Interviewer: The starting design is an antibody Fv against an ArnR1-like winged helix-turn-helix domain-containing protein from a marine sediment metagenome.

The target sequence is: MRDYLEHRSVENLVWHYQDALIRIKEGENATDLLPARVRRRLISLGIIRLGVGSPRSFVLTKKGREILAEETKDRIPGGPSPR

The starting design is: VH: EVKLEESGGGLVQPGGSMKLSCAASGFTFSSYAFNWVRQSPEKGLEWVAEIDSKKYNSAIYYAESVKERFTILRDDSKSSVYLQMNSLRAEDTGIYYCSRIPPGGYGIKPGDEEVWGAGTTVTVSS VL: DIQMTQSPTSLSASVGETVTITCRTSENKFAAITWYQQKQGKSPQVLVYNADRLADGVPSRFSGSGSGTQYSLKINSLQPEDFGTYYCQHLTRTTSTFGGGTKLEIK

Numbering runs sequentially along each chain, with HC and LC marking the antibody's heavy and light chains. How does it sit?

Designer: Both chains gather around the target's loop from Gly51 to Arg56. HC Glu50 forms a salt bridge with target Arg56, HC Asp52 and the CDR-H3 backbone hydrogen-bond to target Ser54, and HC Tyr56 rests on target Pro55. LC Ala32, Tyr49, Asn50 and Leu91 surround target Val52. Farther out, LC Asp52 pairs with target Arg49 and Arg65, and LC Phe30 leans on target Ile43. All structures and binding outcomes here are computed, and none has experimental support.

Interviewer: What does LC Leu91Gly do?

Designer: It underperforms badly in silico, with no reliable pose. The CDR-L3 leucine packs against target Val52 and Arg56. Glycine removes that surface and frees the backbone, which may leave the target's loop poorly supported.

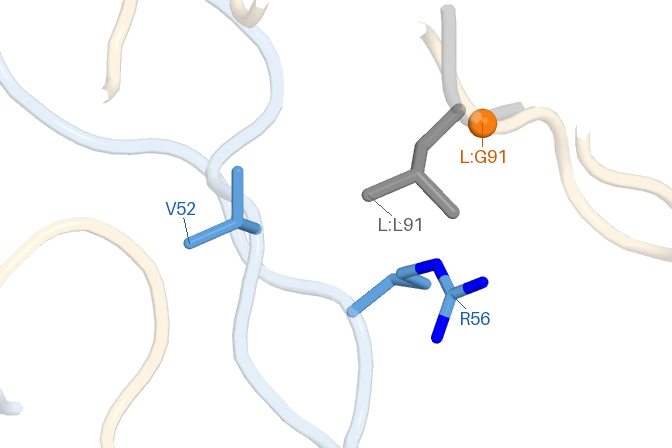
LC Leu91Gly is overlaid on the earlier pose near target Val52 and Arg56, with the old side chain gray, the new orange and target residues blue. Here and below, any dashes link polar atoms that lie close in one sampled model; some don't hold up in repeat predictions, and the text doesn't count them.

Interviewer: And LC Ala51Gln?

Designer: Predicted affinity falls sharply. This CDR-L2 alanine lies against target Arg49, on a strand. Glutamine is longer and polar, but with no credible complex to inspect, the cause is unclear.

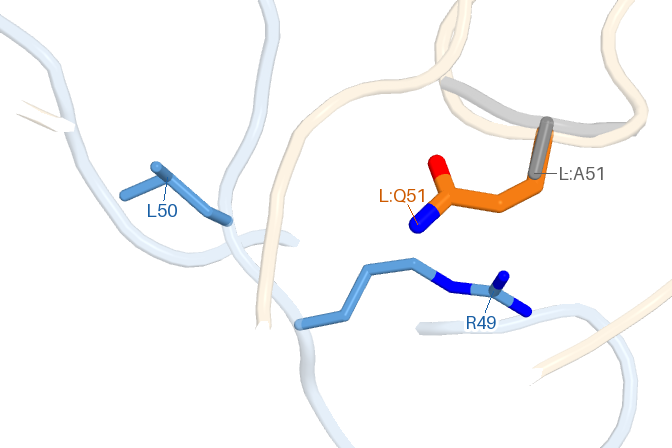
LC Ala51Gln is overlaid on the earlier pose beside target Arg49 and Leu50.

Interviewer: How about HC Pro103Arg with LC Phe30Asn/Ala51Trp/Leu91Ser?

Designer: Predicted binding is essentially unchanged, so we keep the reference, our best design so far. LC Trp51 packs on target Arg49 and Val59, while LC Asn30 and Ser91 only graze the target and HC Arg103 finds no lasting partner. Hydrogen bonds from the backbones of HC Gly104 and LC Gly66 disappear. Gains may be offsetting losses. Since tryptophan fits here, bulk alone seems a poor explanation for the glutamine result.

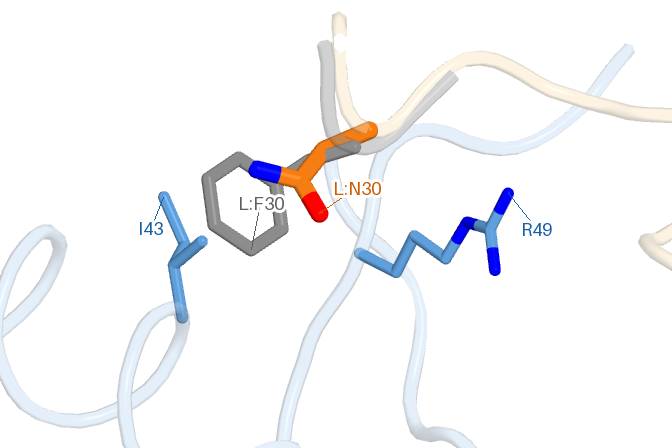
LC Phe30Asn is shown with target Ile43 and Arg49.

Interviewer: What happens with LC Thr34Phe?

Designer: The modelled interaction gets much weaker, and the antibody has no dependable placement. The CDR-L1 threonine just brushes target Val52. A rigid ring could crowd the neighbouring residues that hold that valine.

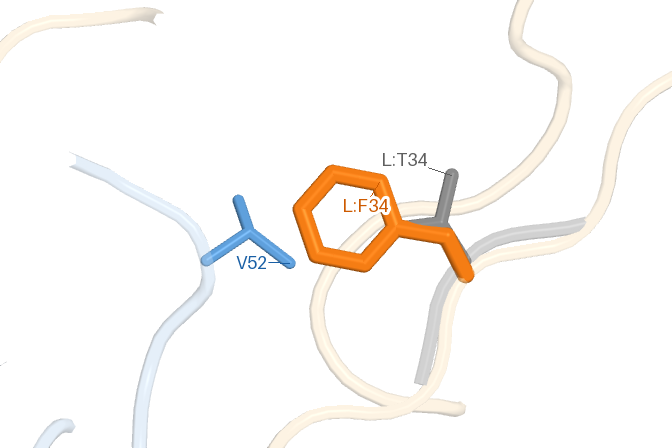
LC Thr34Phe is overlaid on the earlier pose near target Val52.

Interviewer: What about HC Gly104His, in CDR-H3?

Designer: It outperforms the reference in silico and replaces it. Histidine keeps glycine's backbone hydrogen bond with target Ser54 and adds packing on target Pro55 and Ser57, plausibly filling unused space. Elsewhere, a hydrogen bond to target Arg49 passes from LC Gly66 to LC Asn50, and HC Tyr106 loses its hold on target Arg65.

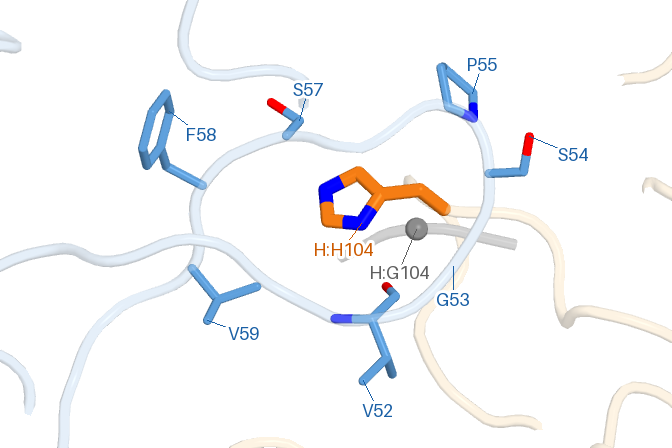
HC Gly104His is shown along the target stretch from Val52 to Val59.

Interviewer: From there, how does HC Ile101Phe with LC Phe30Met/Ala51Pro/Arg93Lys fare?

Designer: The set is predicted to impair binding severely, leaving no trustworthy pose. In the reference, HC Ile101 packs on target Gly53, LC Phe30 on target Ile43 and Ser44, and LC Arg93 on target Leu50, while LC Ala51 skims target Arg49. Phenylalanine might crowd the loop, or proline distort CDR-L2, but these effects cannot be separated.

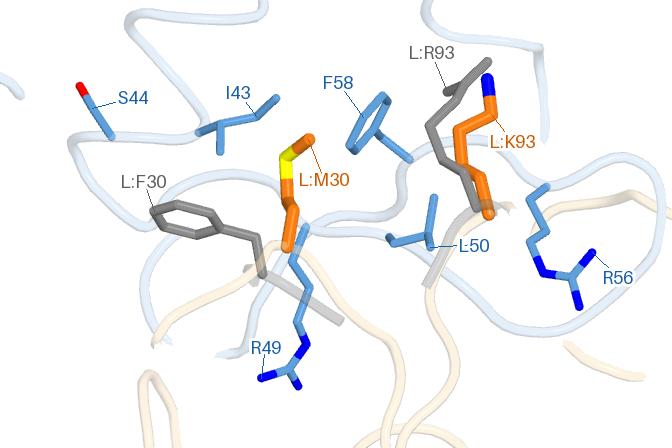
LC Phe30Met/Arg93Lys is overlaid on the earlier pose, with target residues including Ile43, Ser44 and Leu50.

Interviewer: And LC Ala32Phe alone?

Designer: Predicted affinity drops steeply, and no convincing complex forms. This CDR-L1 alanine nestles against target Gly51 and Val52. Glycine lets a partner come right up to the backbone, so there is probably room for a methyl group and little more.

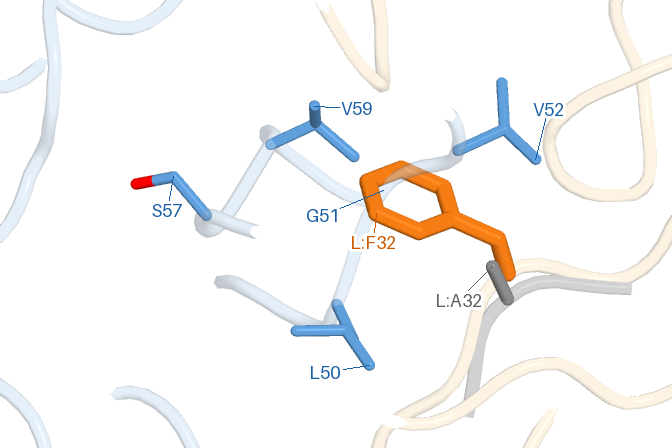
LC Ala32Phe is overlaid on the earlier pose near target Leu50, Gly51 and Val52.

Interviewer: What comes of HC Tyr56Lys/Pro102Phe with LC Tyr49Gln/Ala51Lys?

Designer: That variant heavily underperforms in silico, with its placement unresolved. It removes the HC Tyr56 ring from target Pro55 and the LC Tyr49 ring from target Val52. It also replaces HC Pro102, whose backbone bonds with target Ser54, and puts lysine near the positively charged target Arg49. Any of these could contribute.

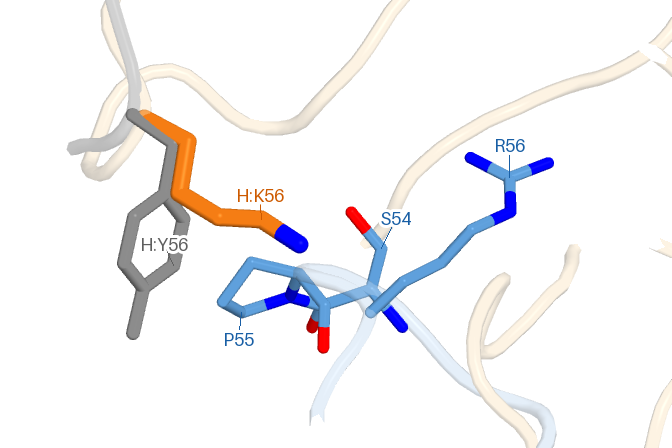
HC Tyr56Lys is overlaid on the earlier pose beside target Ser54, Pro55 and Arg56.

Interviewer: What does LC Thr92Leu give?

Designer: A far weaker modelled interaction, without a reliable pose. The threonine hydrogen-bonds to target Arg56 through its backbone, which leucine could also do, so that contact does not explain the result. Threonine may help shape CDR-L3.

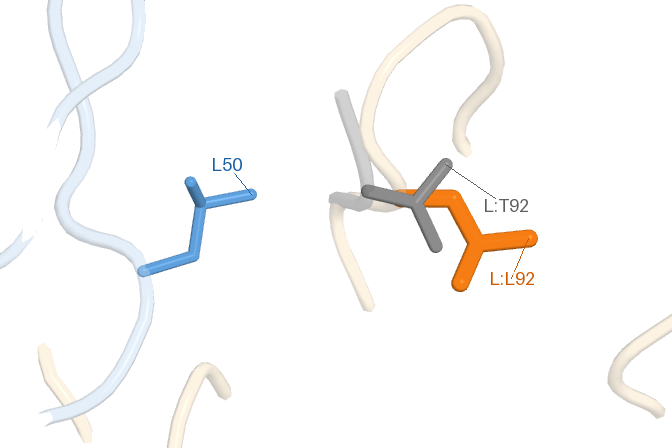
LC Thr92Leu is overlaid on the earlier pose near target Leu50.

Interviewer: And next door, LC Arg93Asn?

Designer: It is predicted to impair binding greatly, and the complex again fails to settle. Arginine packs on target Leu50, presumably using its long hydrocarbon stem. Short, polar asparagine would struggle to supply that surface.

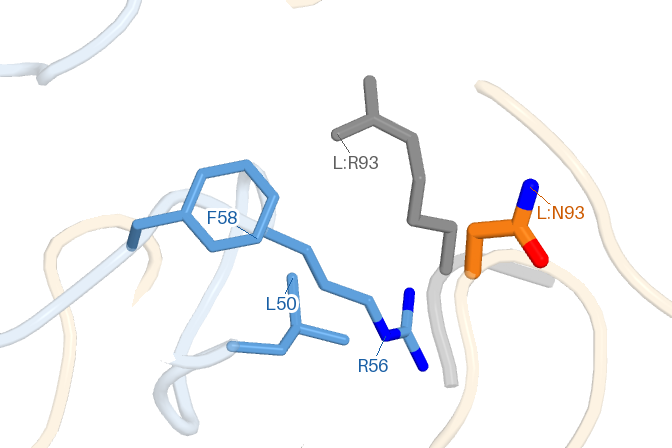
LC Arg93Asn is overlaid on the earlier pose with target Leu50, Arg56 and Phe58.

Interviewer: How does LC Thr95Glu compare?

Designer: Predicted affinity rises, and the mutation joins HC His104 in the reference. Neither residue touches the target consistently, so contacts offer no explanation. Negative charge in CDR-L3 might suit this arginine-rich surface from a distance.

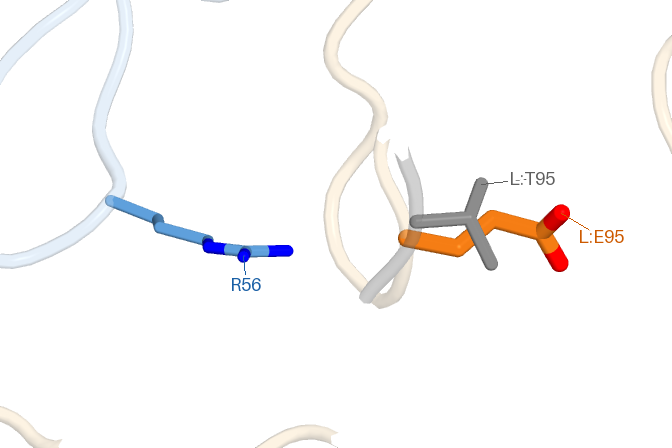
LC Thr95Glu is shown with target Arg56.

Interviewer: What about HC Tyr106Met with LC Phe30Tyr/Thr34Lys/Arg53Thr?

Designer: The modelled interaction weakens greatly. HC Met106 keeps target Arg65 but trades target Lys25 for Leu60, and LC Tyr30 packs on target Arg40 and Ile43. LC Lys34 and Thr53 lose their predecessors' faint contacts. New interactions appear along target Ser54 to Arg56, but hydrogen bonds to the backbone of target Leu50 and Val52 go, as does the salt bridge from LC Asp52 to target Arg65. Those losses may dominate, though no single mutation can be blamed.

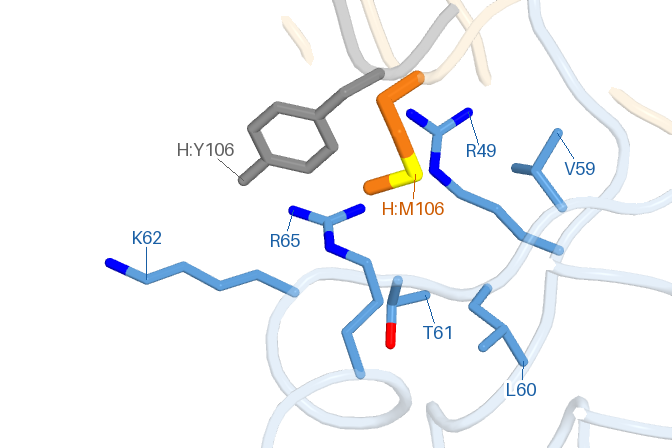
HC Tyr106Met is shown near target Leu60 and Arg65, with the old binder overlaid on the new pose.

Interviewer: And HC Asp52Tyr, in CDR-H2?

Designer: It underperforms the reference in silico. Aspartate's hydrogen bond to target Ser54 gives way to ring packing on target Ser54 and Pro55, and LC Ala32 loses a backbone bond with target Leu50. In this setting, the packing apparently does not repay the lost bonds.

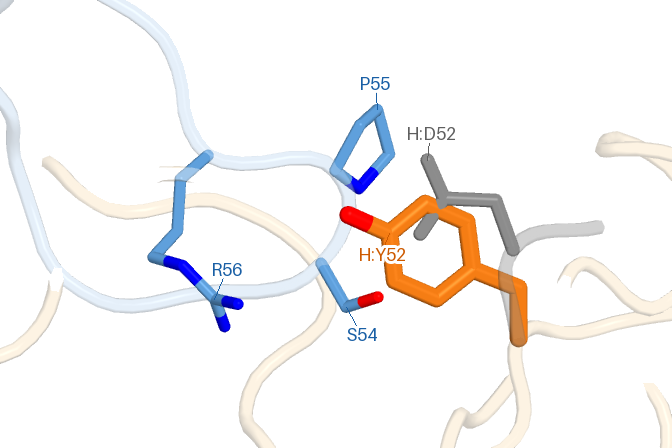
HC Asp52Tyr is shown beside target Ser54, Pro55 and Arg56.

Interviewer: What follows from HC His104Gly/Tyr106Ile with LC Phe30Glu/Arg93Leu?

Designer: Predicted affinity falls a long way, and the pose shifts. HC Gly104 keeps the backbone bond but gives up histidine's packing, while HC Ile106 retains target Lys25 and loses Arg65. LC Leu93 packs on target Leu50 and Arg56. LC Glu30 puts a charge against the hydrophobic target Ile43 and Phe58, and both it and LC Ala32 lack the earlier backbone bonds with target Leu50. The cost may well be shared.

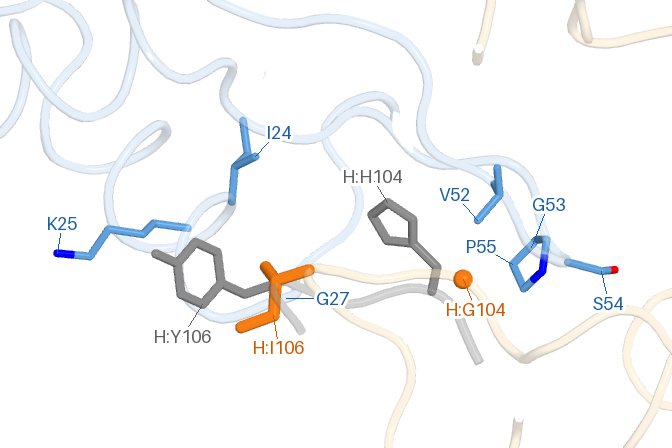
HC His104Gly/Tyr106Ile is shown with target residues including Lys25, Ser54 and Pro55.

Interviewer: How about HC Asp52Tyr/Gly107Asp/Asp112Glu with LC Arg53Phe?

Designer: The combination is predicted to improve binding and becomes the reference. LC Arg53 only grazes target Arg65, a like charge, whereas phenylalanine packs on target Thr61, Lys62 and Arg65. HC Tyr52 again covers target Ser54 and Pro55, and HC Asp107 and Glu112 make no lasting contact. HC Gly105 gains a backbone bond with target Val52, while HC His104 and LC Phe30 lose theirs with target Ser54 and Leu50. Because the tyrosine underperforms alone, the gain presumably depends on its companions. LC Phe53 is a plausible contributor, but no trial isolates it.

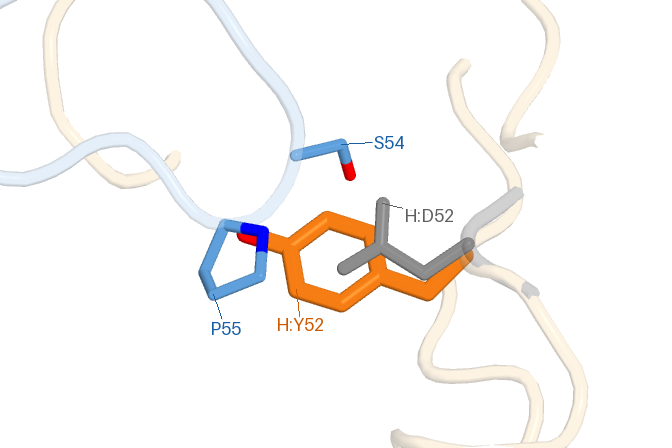
HC Asp52Tyr is shown with target Ser54 and Pro55, with the old binder overlaid on the new pose.

Interviewer: And HC Ala33Gly, in CDR-H1?

Designer: The modelled interaction gets much weaker, with no dependable pose. Alanine makes only a glancing contact with target Ser54, too little to explain this. Its methyl group may support the surrounding antibody loops.

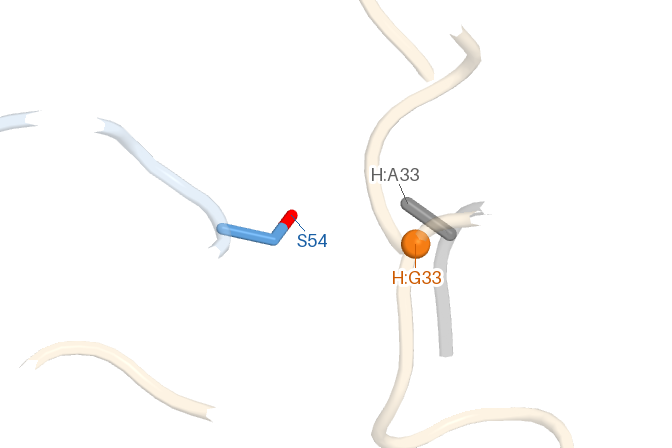
HC Ala33Gly is shown near target Ser54.

Interviewer: Which design comes out best overall?

Designer: The one carrying HC Asp52Tyr/Gly104His/Gly107Asp/Asp112Glu and LC Arg53Phe/Thr95Glu. It far outperforms the start in silico, although confidence in its interface is moderate.

Its sequence is: VH: EVKLEESGGGLVQPGGSMKLSCAASGFTFSSYAFNWVRQSPEKGLEWVAEIYSKKYNSAIYYAESVKERFTILRDDSKSSVYLQMNSLRAEDTGIYYCSRIPPHGYDIKPGEEEVWGAGTTVTVSS VL: DIQMTQSPTSLSASVGETVTITCRTSENKFAAITWYQQKQGKSPQVLVYNADFLADGVPSRFSGSGSGTQYSLKINSLQPEDFGTYYCQHLTRTESTFGGGTKLEIK

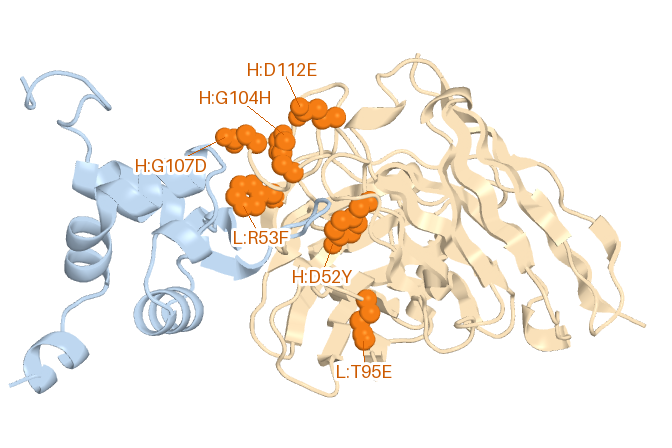
The final complex has the target in pale blue, the binder in pale orange and the side chains that differ from the start as orange spheres.

Interviewer: So what does this target want from a binder?

Designer: The predictions favor a close fit around its Gly51 to Arg56 loop. That means a small residue at LC 32, packing from LC Tyr49, LC Leu91 and HC Ile101, and a ring such as HC Tyr56 on target Pro55. Hydrogen bonds from LC Asn50 and the CDR-H3 and CDR-L3 backbones accompany that packing, while acids at HC 50 and LC 52 pair with target Arg56 and Arg49.

They also favor histidine over glycine at HC 104, glutamate at LC 95 and a long side chain at LC 93. Aromatics at LC 30 and HC 106 persist at the edges, while those at LC 53 and HC 52 are supported only in combination. The predictions argue against phenylalanine at LC 32 or 34, glycine at LC 91 or HC 33, glutamine at LC 51 and leucine at LC 92, so even residues whose side chains hardly meet the target deserve care.